Researcher: The target is an SH2 domain-containing protein from jawed vertebrates, possibly just one domain of it: SPIASALPLCGTKELVLTWFVETQASLILHDGRFPTWFHGFISRQEAEDQLRDKTLGNFLIRLSEKAFGYILSYK

The starting design is a 72-residue minibinder: MDFGEKDIPFPFYKNKENEKKAAIKIFKAIEEALEKILEEAKKNGLDTEQVKEAIEFFKRMKKAYEEELENE

Predicted starting complex, target first:
Amino acid sequence: SPIASALPLCGTKELVLTWFVETQASLILHDGRFPTWFHGFISRQEAEDQLRDKTLGNFLIRLSEKAFGYILSYK
Amino acid sequence: MDFGEKDIPFPFYKNKENEKKAAIKIFKAIEEALEKILEEAKKNGLDTEQVKEAIEFFKRMKKAYEEELENE
């Protein structure tokens, strides 16, 4: 049906999620849980907020909504 | 006071061998960045276990891709 094909296509975030699930997640998961330093999809602002009151040497790993890959956020 | 970020894009290639080679370089870059963070954590007296765990994880991902190239 043309109507079904006119629905919004997958966005870039959805493509990144698919890539992550299909190629990366099984390598990152431990006992069905992500490591505490892996935050998945959080924004730059959320990452900055979480690190605001931390000292140098604190970090997290997050996913980009715009490209396949990782973002290392740190103090 | 400062907040820093390092974008580490994961390339896509049609040639799977080249994709694996690029992934290996990316995981090595992540390791190197995390080792600098490890040094900062040590300087500031932080518990280093989480950063060491992250370093070990990316080393194992890199090794997994290296082994796949060897079994081509």

Where do they meet?

Modeller: A binder strand pairs with the backbone of target Y70, L72 and Y74, and the loop after it reaches target W19 and F68. The binder's first helix lies across target G57, F59, Y70, L72 and Y74, while its second covers target L27, I28, W37, F59 and I61. These structures, and every verdict on binding, are computed rather than measured. Each round is compared with the baseline, the best design so far.

Researcher: Is F12S+I37F in the binder deleterious to binding?

Modeller: Yes, it is predicted to be severely deleterious. In the baseline, loop residue F12 touches target F68, and I37 on the first helix sits among target G57, F59, L72 and Y74. The variant cannot be placed reliably. Losing one ring or crowding in another could each be responsible.

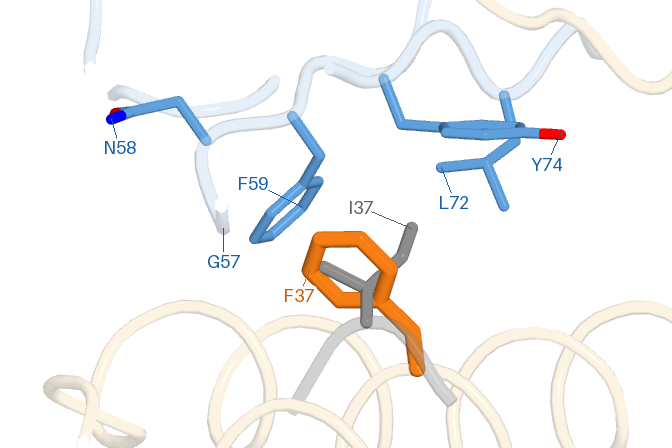
Binder I37F near target G57, F59, L72 and Y74, with the old side chain gray, the new one orange and target residues blue. Dashes in these pictures mark polar contacts in a single prediction; the text counts only contacts that most of the models share.

Researcher: How's binding affected by F10I+N44L?

Modeller: Negatively, in the prediction. Binder F10, in the loop, rests against target W19 and F68 and shares a backbone hydrogen bond with the latter, while N44 on the first helix only grazes target L56. No dependable bound arrangement emerges, so the contacts cannot say which substitution hurts.

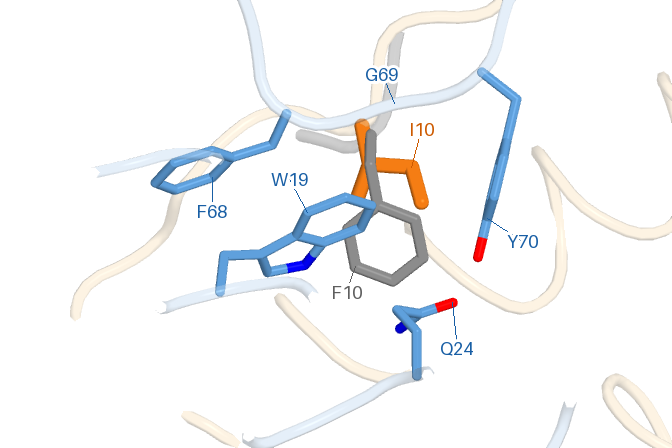
Binder F10I beside target W19, Q24 and F68.

Researcher: Can you tell me whether F10Q improves or worsens binding?

Modeller: Neither; it is predicted to be neutral, and is not kept. Glutamine preserves the contacts with target W19 and F68, backbone hydrogen bond included, and binder E40 picks up target L56. An aromatic ring therefore seems dispensable here.

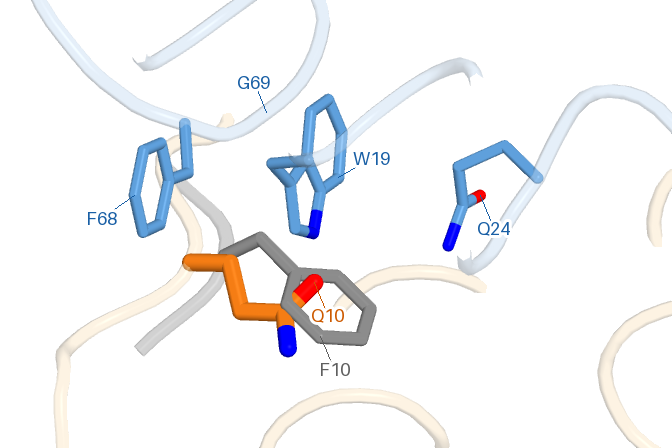
Binder F10Q beside target W19, F68 and G69.

Researcher: Should F10N+L34I be considered a downgrade from the baseline?

Modeller: Yes, a predicted downgrade, with no trustworthy placement. Asparagine may be too short to reach target W19 and F68 as phenylalanine and glutamine do. Alternatively, isoleucine's branching near the backbone may disturb the spot where L34, on the first helix, meets target F59.

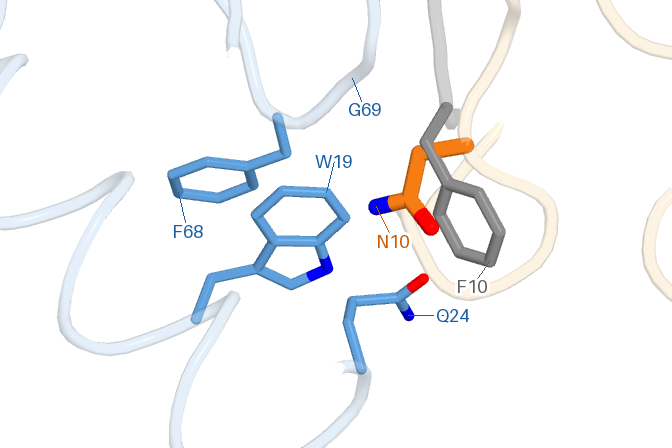
Binder F10N with target W19, Q24, F68 and G69.

Researcher: Is I37A+Q50A deleterious?

Modeller: Yes, strongly so by the computation, which finds no settled complex. Alanine should leave a gap where binder I37 meets target F59, L72 and Y74. It also cannot replace the hydrogen bond from Q50, on the second helix, to target T36. Either loss could matter.

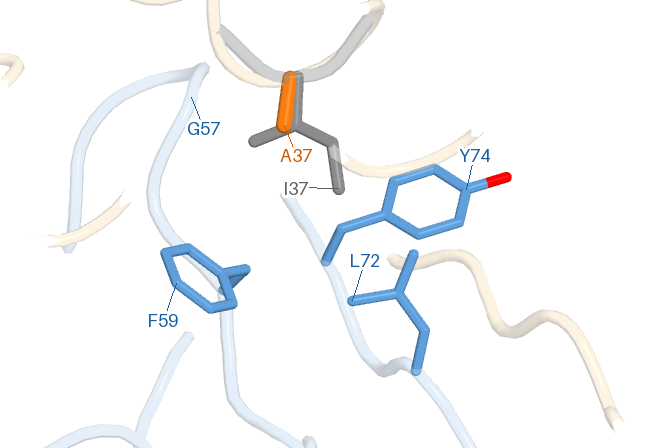
Binder I37A facing target G57, F59, L72 and Y74.

Researcher: How's binding affected by E5R+L34E?

Modeller: Very negatively, as modelled. On the binder strand, E5 forms salt bridges with target R44 and R62, so arginine would bring like charges together. Glutamate at binder position 34 would put a charge against the hydrophobic ring of target F59. Both are inferences, since the variant's position is uncertain.

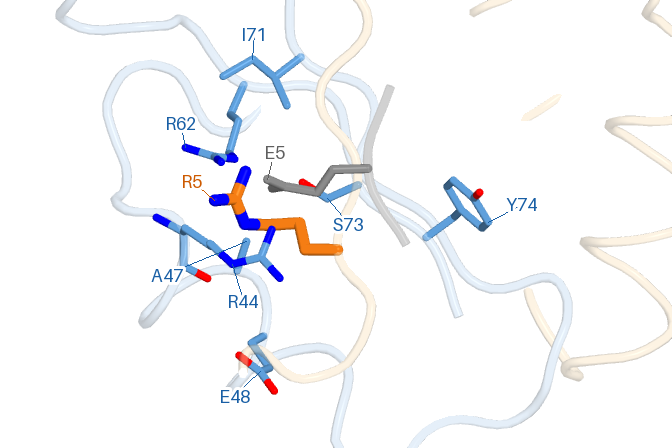
Binder E5R, laid onto the earlier design's pose, near target R44, R62, I71 and S73.

Researcher: Does A33V improve or worsen binding?

Modeller: Neither; predicted binding is about the same. On the first helix, A33 just brushes target L72, whereas valine leans on target L72 and Y74. Binder I8 and E40 also gain contact with target Y70 and L56, respectively. The extra contact brings no clear benefit, so alanine stays.

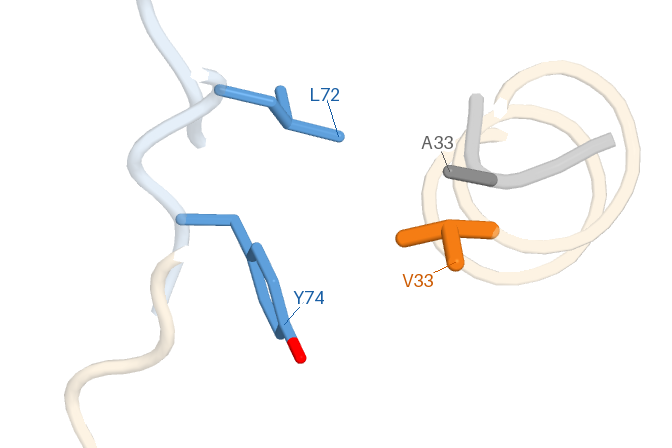
Binder A33V next to target L72 and Y74.

Researcher: Is Q50L+A54W a downgrade from the baseline?

Modeller: Yes, a large computed downgrade, without a reliable bound structure. Binder A54 tucks its methyl group against target W37 and F59, where tryptophan probably has no room. Leucine also cannot make the hydrogen bond from binder Q50 to target T36.

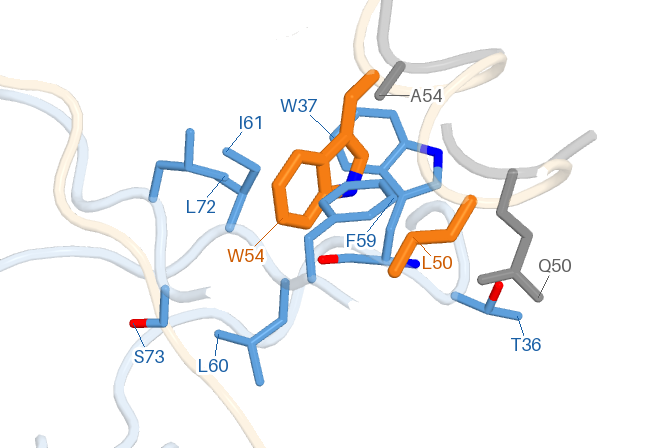
Binder Q50L+A54W, laid onto the earlier design's pose, near target T36, W37 and F59.

Researcher: Is A54Y+F58M deleterious to binding?

Modeller: Yes, it is expected to be highly deleterious, and its placement is unresolved. Tyrosine may again crowd target W37 and F59. Methionine, a turn further along the second helix, removes the ring that binder F58 sets against target W37 and I61. Their effects cannot be separated.

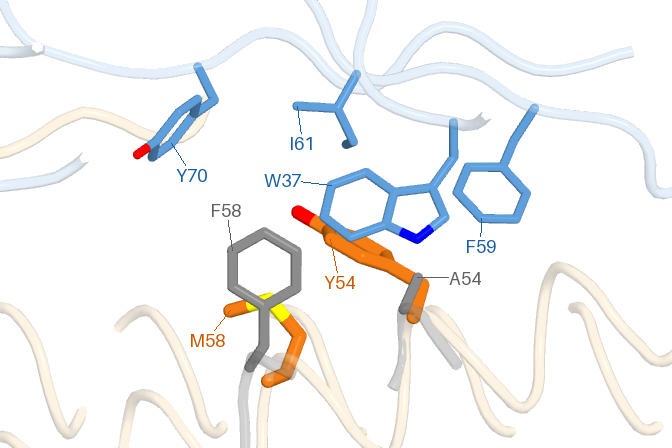
Binder A54Y+F58M with target W37, F59, I61 and Y70.

Researcher: How's binding affected by I37M+F57Y?

Modeller: Negatively, according to the model. Binder M37 holds on to target F59 and Y74 but loses target G57 and L72. On the second helix, Y57 retains target I28 and W37 while trading target L27 for P35. A flexible methionine may fill its site less well, or the added hydroxyl may displace the ring.

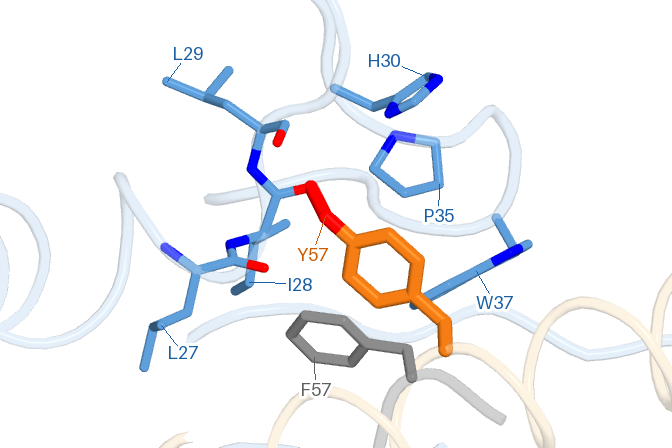
Binder F57Y among target L27, I28, P35 and W37.

Researcher: Can you tell me whether E5M+D7Q improves or worsens binding?

Modeller: It improves predicted binding and becomes the baseline. Binder M5 gives up the salt bridges to target R44 and R62 and a hydrogen bond to target S73, but stays against target I71. Binder Q7 now rests on that isoleucine too, which D7 hardly reached. Meanwhile, binder F3 leaves target R44, A47 and S73 for R52 and K75. Better coverage of target I71 may outweigh the lost charge pairs, and glutamine generally suits a strand better than aspartate, but neither substitution can take the credit alone.

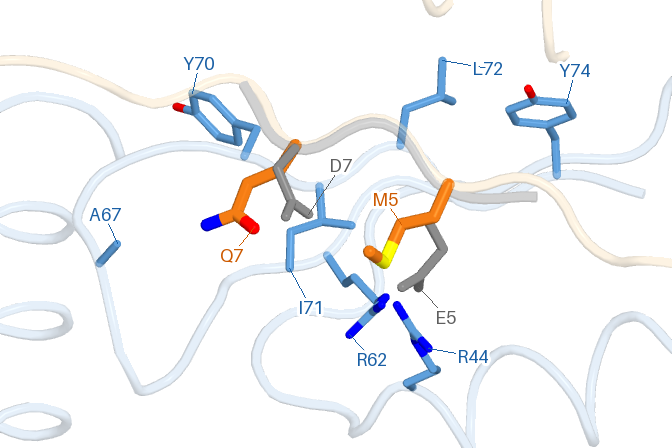
Binder E5M+D7Q near target R44, R62, Y70 and I71.

Researcher: Should A41M be considered a downgrade from that baseline?

Modeller: Yes, a steep one in the prediction. On the first helix, both alanine and methionine touch target G57. With methionine, however, binder I37 loses target F59 and binder E40 loses target L56 and G57, although binder L46 gains target L56. The longer side chain seems to prop the helix away from the surface.

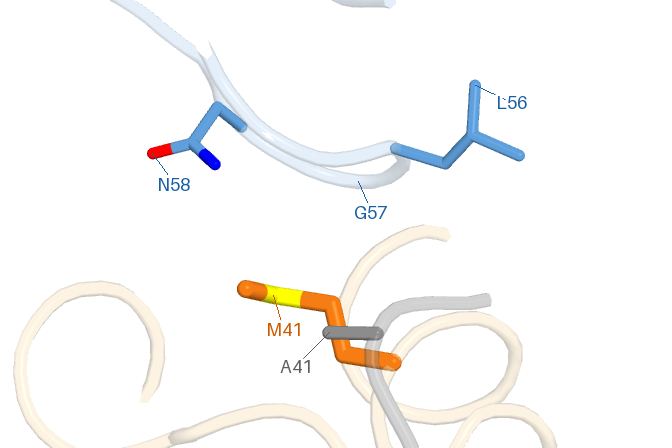
Binder A41M beside target L56, G57 and N58.

Researcher: Is I37Y deleterious?

Modeller: Yes, modelled binding is far worse. Tyrosine hydrogen-bonds to the backbone of target G57 and N58 and still meets target F59 and Y74, but no longer L72. Binder E40 and A41 also lose their hold on the target's L56 and G57 loop. The new hydrogen bonds apparently cannot pay for a poorer fit.

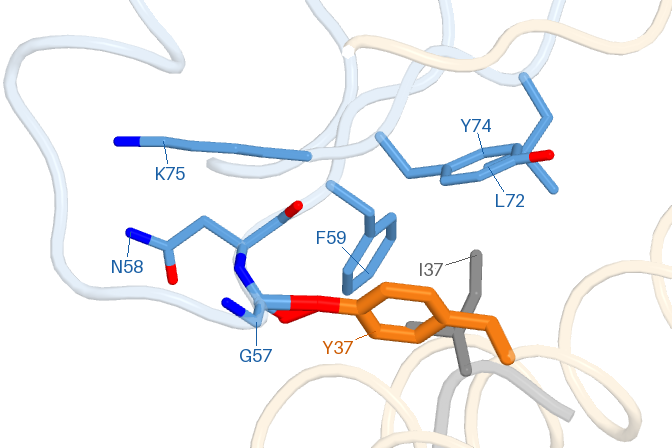
Binder I37Y among target G57, N58, F59, L72 and Y74.

Researcher: How's binding affected by A64V?

Modeller: Positively, by the computation, so it is carried forward. Neither alanine nor valine at this second-helix position makes a lasting contact with the target, so the contacts do not explain the gain.

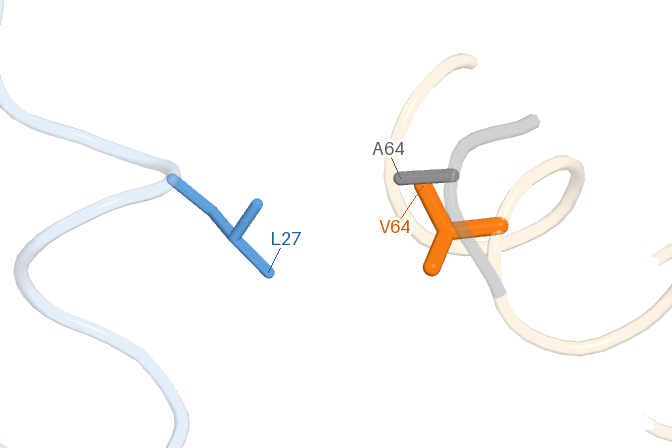
Binder A64V with target L27.

Researcher: Does A54Q improve or worsen binding?

Modeller: It greatly worsens predicted binding, leaving no convincing complex. Here the replacement of binder A54 stands alone, so it carries the blame. Together with the tryptophan and tyrosine variants, it suggests that the space against target W37 and F59 suits only a small side chain.

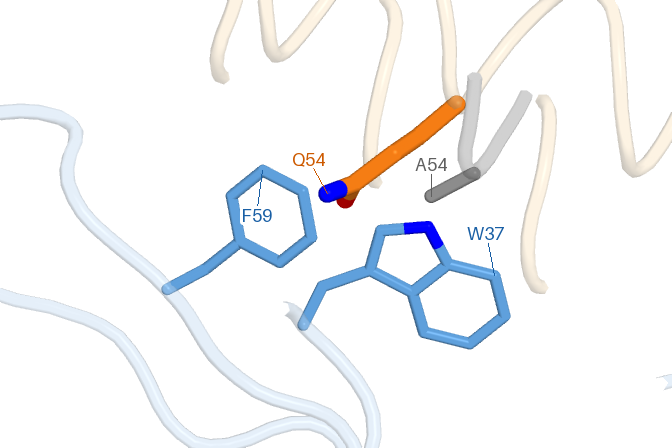
Binder A54Q facing target W37 and F59.

Researcher: Would E40R+L46R be a downgrade from the baseline?

Modeller: Yes, a major one is predicted. Binder E40 touches target L56, while R40 spreads over target L56, G57 and Y74 and hydrogen-bonds to the backbone of target K75. In the loop between the binder helices, L46 lies on target G57, whereas R46 hydrogen-bonds to target T55 instead. Binder N44 loses its hydrogen bond to the target L56 backbone, and binder E53 its packing against target W37. Long, charged side chains may unsettle a close fit here.

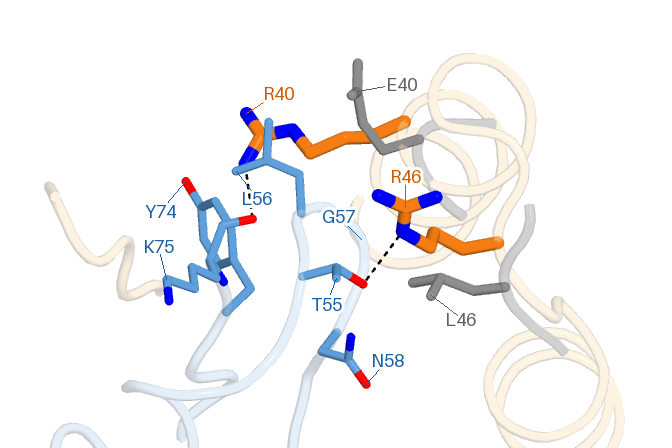
Binder E40R+L46R around target T55, L56, G57, Y74 and K75.

Researcher: Is I37A+E40D deleterious to binding?

Modeller: Yes, the computed loss is large. Binder A37 gives up target G57, F59, L72 and Y74 and only skims target N58, while the shorter D40 loses target L56. Other contacts shift too: binder Q7 leaves target I71, and binder Y65 reaches target L27. Emptying the isoleucine's site is a plausible cause, though aspartate may contribute.

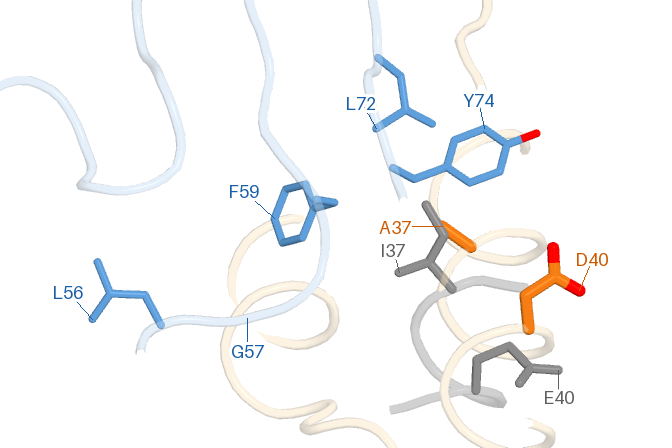
Binder I37A+E40D near target L56, G57, F59, L72 and Y74.

Researcher: How's binding affected by I26G?

Modeller: Positively, in the prediction, and it joins the baseline. This first-helix position has no persistent target contact as either isoleucine or glycine, and elsewhere binder F57 loses target L27. Glycine usually destabilizes a helix, and the contacts leave this gain unexplained.

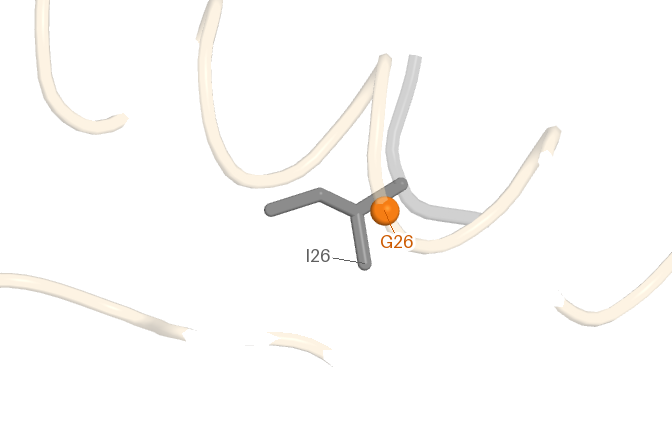
Binder I26G, with no target residue close enough to be drawn.

Researcher: Which design is best overall?

Modeller: The one carrying E5M+D7Q+I26G+A64V, which has a confidently modelled interface and is predicted to bind far better than the start: MDFGMKQIPFPFYKNKENEKKAAIKGFKAIEEALEKILEEAKKNGLDTEQVKEAIEFFKRMKKVYEEELENE

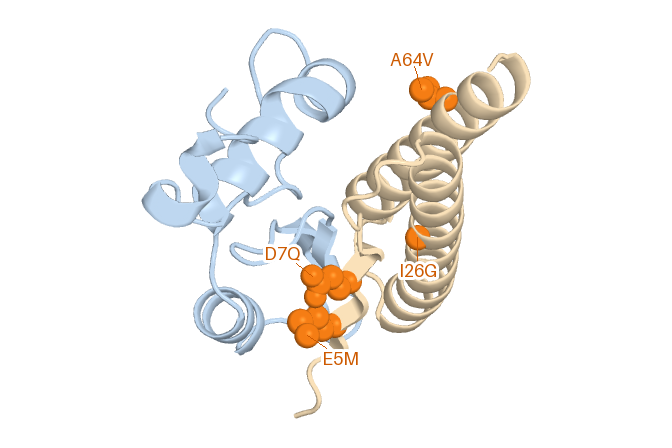
The whole final complex, with the target pale blue, the binder pale orange and side chains that differ from the start as orange spheres.

Researcher: What does this target want from a binder?

Modeller: The predictions favor a paired strand beside two closely fitted helices. Binder G4, K6 and I8 make backbone hydrogen bonds to target Y74, L72 and Y70, and the uncharged pair M5 and Q7 over target I71 is preferred to the original acids. Binder position 10 can meet target W19 and F68 with phenylalanine or glutamine.

On the binder's first helix, they favor medium hydrophobic side chains, L34 and especially I37, against target F59 and L72, with a small A41 opposite target G57. On the second, they favor a small A54 against target W37 and F59, flanked by the Q50 hydrogen bond and the rings of F57 and F58. The evidence for binder L34, Q50, F57 and F58 comes only from paired substitutions. Binder G26 and V64 are favored without any steady target contact.

They argue against enlarging binder A41 or A54, against replacing binder I37 with a ring or with alanine, and against putting arginines at both binder positions 40 and 46. Added contacts or hydrogen bonds do not improve predicted binding when they come at the cost of that close fit.